Sequence variants of a nanobody against a bacterial YoaB-like protein

The starting design was a nanobody (VHH) of 121 residues, modelled with its three binding loops, CDR1, CDR2 and CDR3, resting against helices and neighboring loops of a bacterial YoaB-like protein. All structures and binding outcomes described here were computed, and none was measured.

Target sequence: MPDFFLFDKGPRPVAPFSHAVESDGWVILTGQMPTDPAAPDAPLPEGITAQTEQVLANLALILGELGLGLDHIVQCRAYLTEFERDYEAFNQAYLAHFEPARLPARTTVGVTALAVGALVEIDCVARRPDL

Starting nanobody sequence: QVQLVETGGGLVQPGGSLRLSCTASGYTGNLLTWNWVRQAPGKGLEWLSGIFITSGRTYYVDSVKGRFTISRDNAKNTLYLQMNSLQPDDTAVYFCARGPGPYPEEYFQYWGQGTQVTVSS

A model of the two together, with the target as the first chain:
């Protein structure tokens, strides 16, 4: 039976979903917006660099509730509303938070719009280490 | 392996200033923030301030806003805390720590050993 998680300390949901679902050591995380969990009604951080950083922090917060971190991520999907404008700066902000020899698998695409007026959303799959 | 070392603590009079430093070694790129946390005698940990490593965005607990300033020097791989207008209730061991965000501090994965700050006449 999969385990479905919604954490009180996690980012406030903007739609109906679980923060994470785990089955057999595979953890599927919901896509994260660049909202600030400590101030969920505040304006989003300005610009793609700060928004990417906030999205990754929100994923790491959810992973932390499960005893995991960004270094357990094996796959990401990134969605950009301004793909041609933001792709290079997005990549630079993203790469700063992963070990270069252990980059997750990734797909990045341009999309028409994201919730809350975001420039970027990222979902991911993590792997819990075997014992 | 990640190592964090704090320096700059000491004895200071009320109203005085100190600048704490924290030097890091090892890979910490998957930990998005540097943080300052303190522990007063007989009390729990109190998160004070954090800085995101990429954007440089800063956060402060209300009790230190306007008195404390977090900053970093990327060339030296060093985090700073400038503490002004110090008062006796700022007396504590001050730690730097790395974690996924500026809170909650129970998820910080790497901690320094701390530096003592004493504010006393």

Residues are numbered sequentially along each chain, not by an antibody scheme. In CDR1, Y27 hydrogen bonded to the backbone of target F98 and E99, the G29 backbone bonded to target H97, and L32 lay against target L56, A57 and H97. CDR2 gathered around target E53, with F52 leaning on it and T54 and S55 supplying hydrogen bonds, while binder R57 reached target P45 and Q54. In CDR3, P100, P104 and Y107 covered the target helix from A60 to E65, Y103 touched target A38, and E106 formed a salt bridge with target K9. Each variant was made from and compared with the best design so far, called the parent sequence.

In the model, F52A + P104G + Y107E appeared to leave the nanobody far worse at binding the target. In the parent, F52 had rested on target E53 and A57, P104 and Y107 had shared target L61, and Y107 had hydrogen bonded to target E65. The mutations removed nonpolar surface and put a negative charge near that glutamate. Either change could have been costly, but the variant had no reliable pose in which to check.

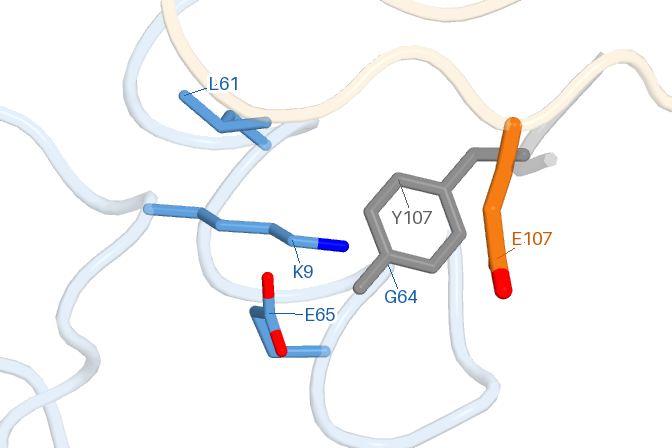
Y107E laid onto the parent's pose near target K9, L61, G64 and E65, with the old side chain gray, the new one orange and target residues blue. Each close-up shows one of several predicted models, with close polar atoms joined by dashes; some don't hold up in repeat predictions, and the text doesn't count them.

F52R + Y103W + Y107H likely disfavored complex formation, and by a wide margin. The model could not place this variant with confidence. A charged chain replaced the phenyl ring beside target A57, a larger ring replaced the tyrosine on target A38, and a shorter one replaced the tyrosine that had spanned target L61 to E65. Poorer shape matching was a plausible cause, though no single mutation could be blamed.

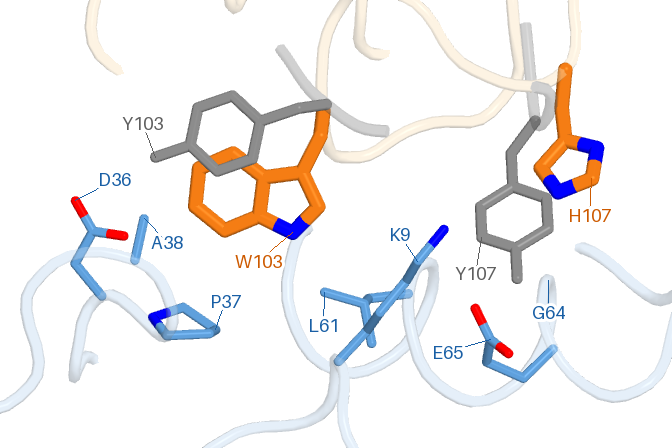
Y103W and Y107H with target K9, D36, P37, A38, L61, G64 and E65.

The predicted grip of the I53P + T54V + P104S variant on the target loosened greatly. Binder I53 had touched target H97, T54 had hydrogen bonded to the same histidine, and P104 had lain against target L61. Proline restricts the backbone, valine lacks threonine's hydroxyl, and serine is more flexible and polar than proline. With no dependable pose, these effects could not be separated.

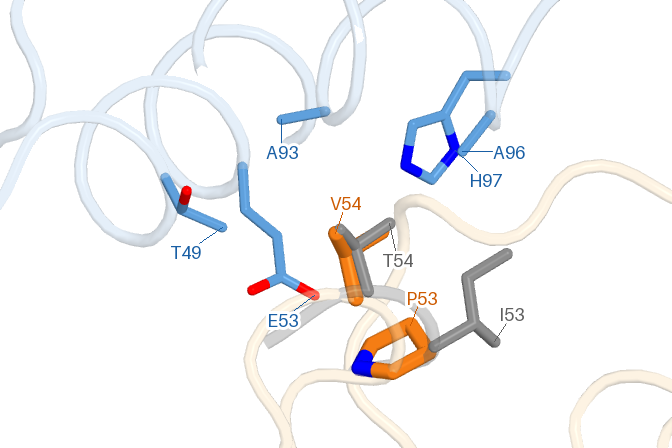
T54V and I53P with target T49, E53, A93, A96 and H97.

For Y27F + R57E, the prediction amounted to a large setback, and no trustworthy complex emerged. Phenylalanine lacks the hydroxyl with which binder Y27 had reached the target backbone. At binder position 57, glutamate reversed the charge of a side chain that had hydrogen bonded to target Q54. Target E46 and E53 lie nearby, so repulsion may have contributed.

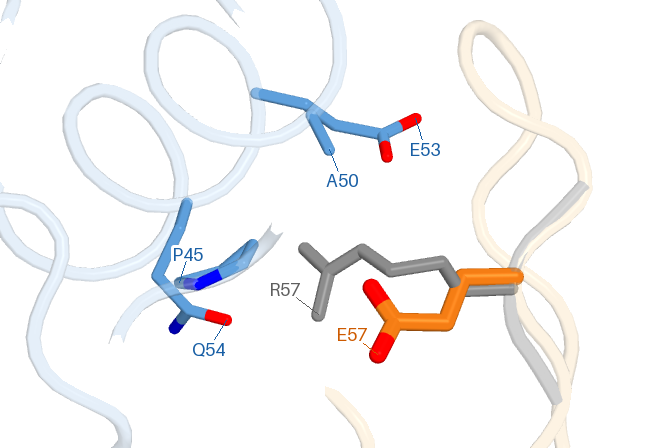
R57E laid onto the parent's pose near target P45, A50, E53 and Q54.

As modelled, N30G + L31A appeared to make the nanobody better at binding the target. Binder N30 had only grazed the surface, whereas G30 formed a backbone-to-backbone hydrogen bond with target H97. Binder G29 and I53 gave up their contacts with that histidine, and neither L31 nor A31 touched the target steadily. The smaller side chains may have let CDR1 settle differently, since glycine permits backbone angles that are difficult for other residues. This variant became the parent sequence.

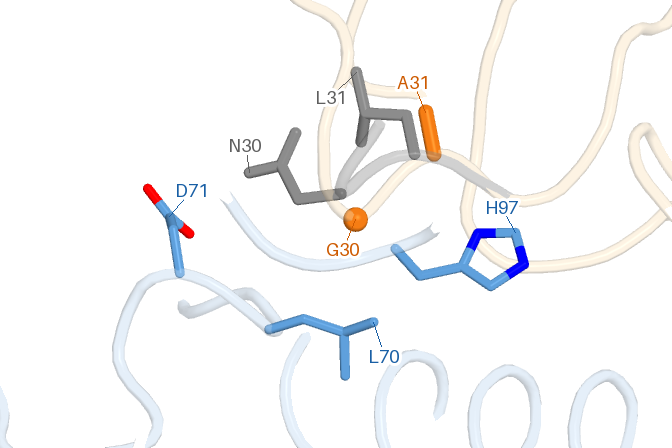
N30G and L31A with target L70, D71 and H97.

Y27T + F52L + S55N likely weighed heavily against complex formation. Its placement was uncertain, leaving only the old contacts as a guide. Threonine was probably too short to reach target E99 as tyrosine had, and leucine offered target E53 no flat aromatic face. Asparagine may also have crowded the spot where binder S55 had fitted between target A50 and E53.

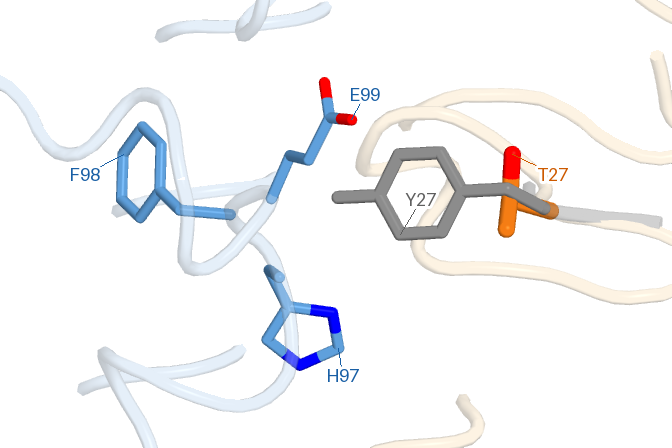
Y27T laid onto the parent's pose near target H97, F98 and E99.

With I53P + T54V + Y103R, the computed grip on the target tightened. Binder V54 kept the backbone hydrogen bond to target E53 and traded threonine's side-chain bonds with target E53 and H97 for packing against target E53 and A93. Binder P53 only brushed the target, as isoleucine had in the parent, and R103 made less contact with target A38 than tyrosine had. Elsewhere, binder A31 settled onto target A96 and H97, while binder L32 lost its contacts.

A nonpolar side chain thus seemed acceptable at binder position 54. The same two CDR2 mutations had fared badly alongside P104S, which cast suspicion on that serine, although the variants also differed in CDR1 and at position 103. All three mutations were carried forward.

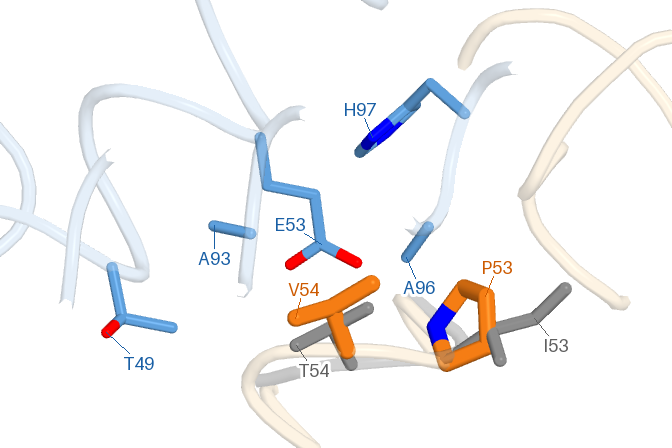
T54V and I53P beside target T49, E53, A93, A96 and H97.

The predicted result for A31R + F52L was a large setback, with no well-defined complex. Binder A31 had sat close against target A96 and H97, where arginine may have lacked room. Leucine again removed the ring that had rested on target E53, so either mutation could have been responsible.

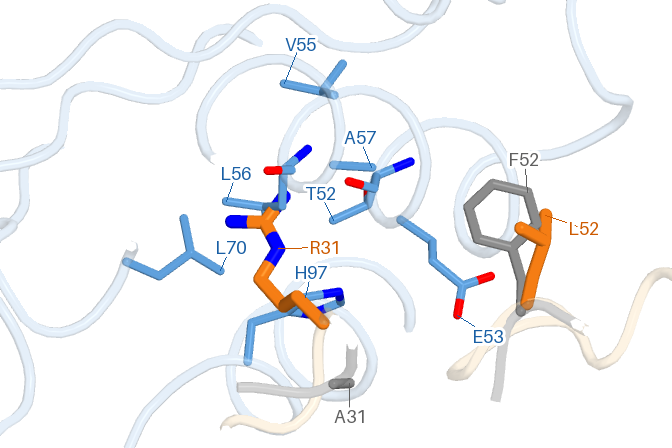
A31R and F52L laid onto the parent's pose near target E53, L56, A57, L70 and H97.

In the model, Y27H + A31H appeared to leave the nanobody worse at binding. Binder H27 hydrogen bonded to target E99 but lost tyrosine's packing and its bond to that residue's backbone. Binder H31 touched target H97 but no longer A96. Binder R103 gained a salt bridge with target D36 and contact with A38, apparently too little to offset the poorer fit of CDR1.

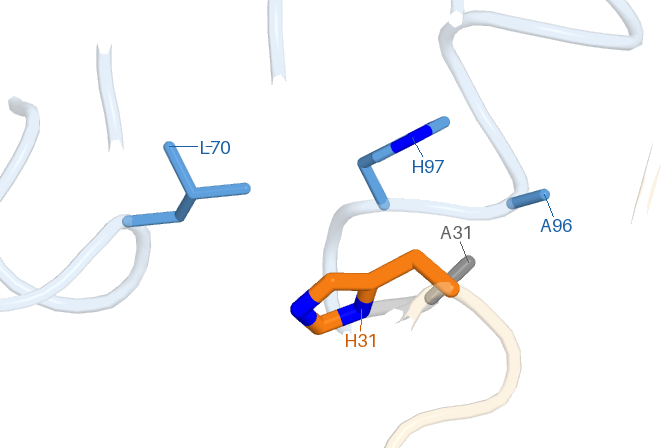
A31H with target L70, A96 and H97.

G29M + A31Y likely disfavored complex formation strongly. Binder M29 found no steady partner where glycine had skimmed the surface, while Y31 kept alanine's contacts with target A96 and H97 and added L70. Binder R103 again paired with target D36, but binder Y27 lost its hold on target E99. The contacts alone did not explain so large a decline; the added bulk may have strained CDR1.

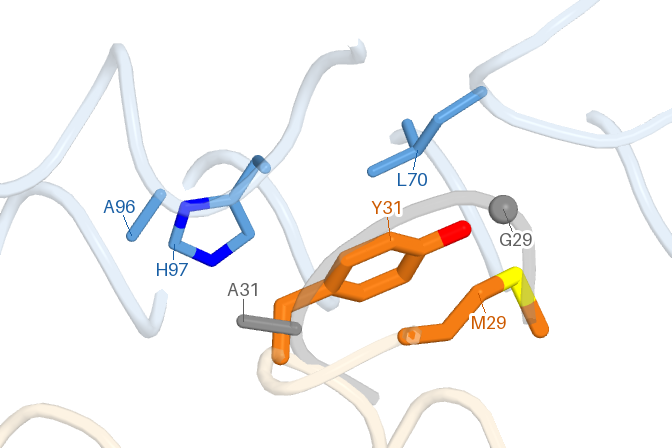
A31Y and G29M with target L70, A96 and H97.

The modelled grip of the L32F + E105I variant loosened. Neither original residue had touched the target steadily in the parent. Binder F32 now reached target A57 and H97, I105 remained out of contact, and neighboring E106 stopped packing against target K9. A disturbance of CDR3 may have outweighed the new aromatic contact, but the two mutations were not tested apart.

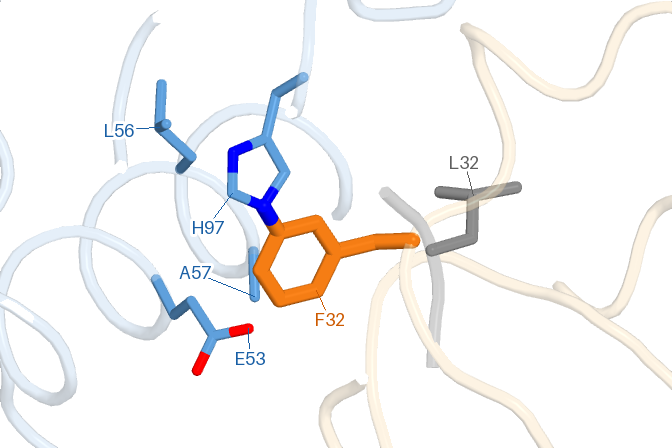
L32F with target E53, L56, A57 and H97.

For R57Y + Y59F, the prediction was a large improvement. Binder Y57 gave up arginine's hydrogen bond to target Q54 and lay against both P45 and A50 of the target, while binder position 59 stayed at the fringe of the interface. Binder V54 and S55 gained contact with target T49, and F52 with target Q54. In exchange, V54 left target A93 and binder Y27 left target E99. Proline and alanine offer a nonpolar surface well suited to an aromatic ring, which suggested that the tyrosine helped to seat CDR2, although F59 may have contributed. Both mutations entered the parent sequence.

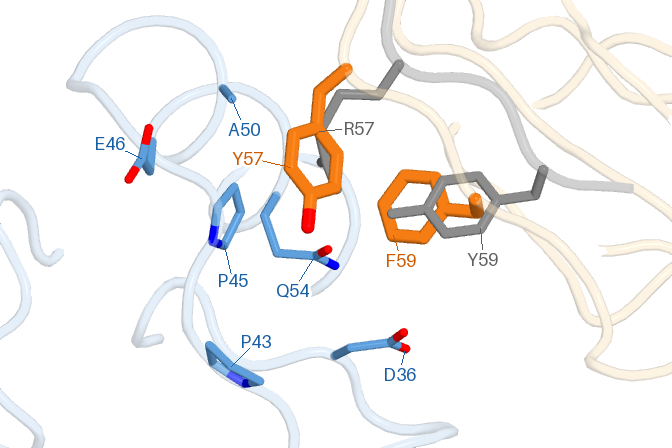
R57Y and Y59F with target D36, P43, P45, E46, A50 and Q54.

As computed, A31Q + P53Y + Y107R appeared to make the nanobody worse at binding. Binder A31 had by now both packed against the target and made a backbone hydrogen bond to target A96, whereas Q31 merely grazed target H97. Binder Y53 made only glancing contact. Binder R107 formed a salt bridge with target E65 and touched G64, but left target L61, and binder P100 lost target A60. The new charge pair and renewed packing by binder L32 seemingly did not repay these losses.

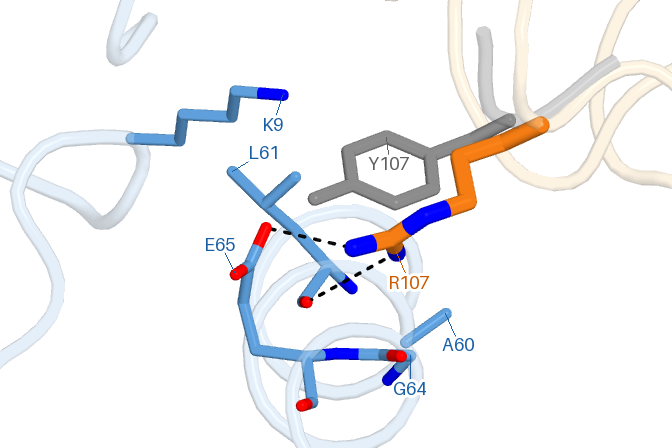
Y107R with target K9, A60, L61, G64 and E65.

F52Y + P53H likely made complex formation far less favorable, and the model found no convincing arrangement. Binder F52 had lain against target E53 and Q54, where even an added hydroxyl might not fit. Binder P53 had hardly touched the target, so any cost of histidine there may have come through loop shape or bulk.

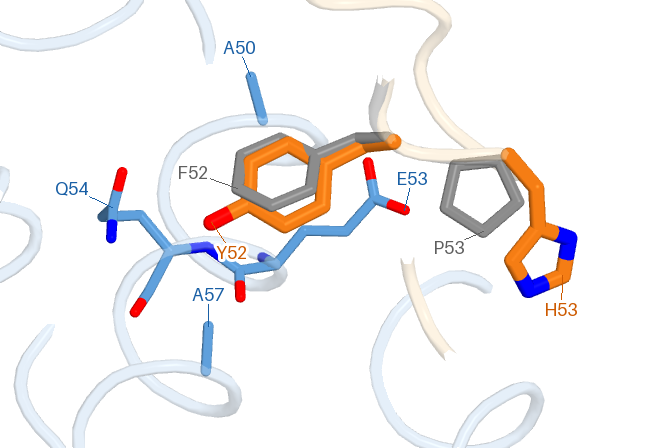
F52Y and P53H laid onto the parent's pose near target A50, E53, Q54 and A57.

The expected grip of the G30N + Y57R variant loosened sharply. Binder position 30 made only faint contact with either side chain. Binder R57 recovered its hydrogen bond to target Q54 but lost target A50, and binder V54 and S55 both came away from target T49. Added packing by binder F52, E106 and Y107 did not compensate. This reversal supported the inference that tyrosine suited position 57, although the return of asparagine could have shared the blame.

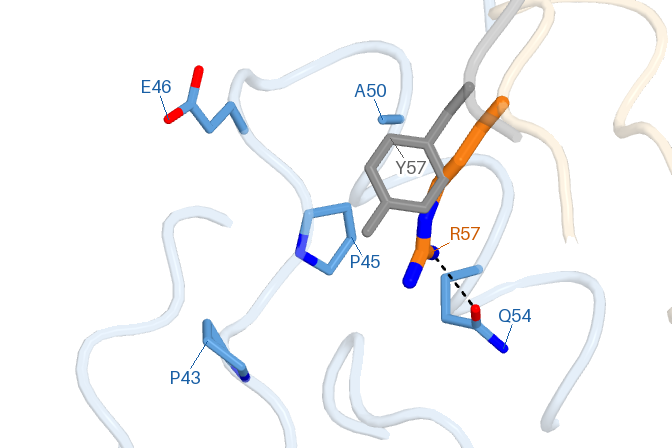
Y57R with target P43, P45, E46, A50 and Q54.

The best design overall was therefore the one carrying N30G + L31A + I53P + T54V + R57Y + Y59F + Y103R. It was predicted to bind far better than the starting design, and its interface was modelled with confidence.

Final nanobody sequence: QVQLVETGGGLVQPGGSLRLSCTASGYTGGALTWNWVRQAPGKGLEWLSGIFPVSGYTFYVDSVKGRFTISRDNAKNTLYLQMNSLQPDDTAVYFCARGPGPRPEEYFQYWGQGTQVTVSS

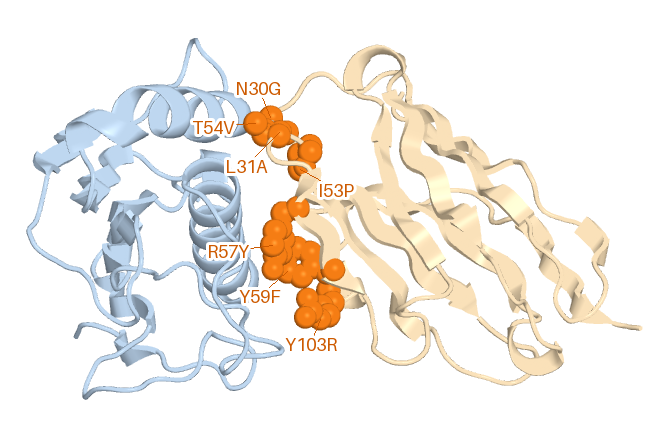
The whole final complex, with the target pale blue, the binder pale orange and side chains that differ from the start shown as orange spheres.

The predictions favored a binder whose CDR2 fitted closely over the target from P45 to Q54. That meant phenylalanine at binder position 52, a compact valine at 54, a small hydrogen-bonding serine at 55 and tyrosine at 57, with the backbone at 54 and 55 bonded to target E53. In CDR1 they favored small residues at positions 29 to 31, with alanine at 31 lying against target A96 and H97. In CDR3, the favored design placed P100 on target A60, retained P104, and used Y107 both to cover target L61 and to hydrogen bond to target E65. Salt bridges from binder R103 to target D36 and from binder E106 to target K9 completed the interface.

Because the mutations always came in groups, these preferences remained inferences. The predictions argued against replacing binder F52, P104 or Y107, against bulk at position 31, and against a charged side chain at 57. On this surface they generally favored a close fit of small and aromatic side chains over an extra hydrogen bond or salt bridge gained at the expense of that fit.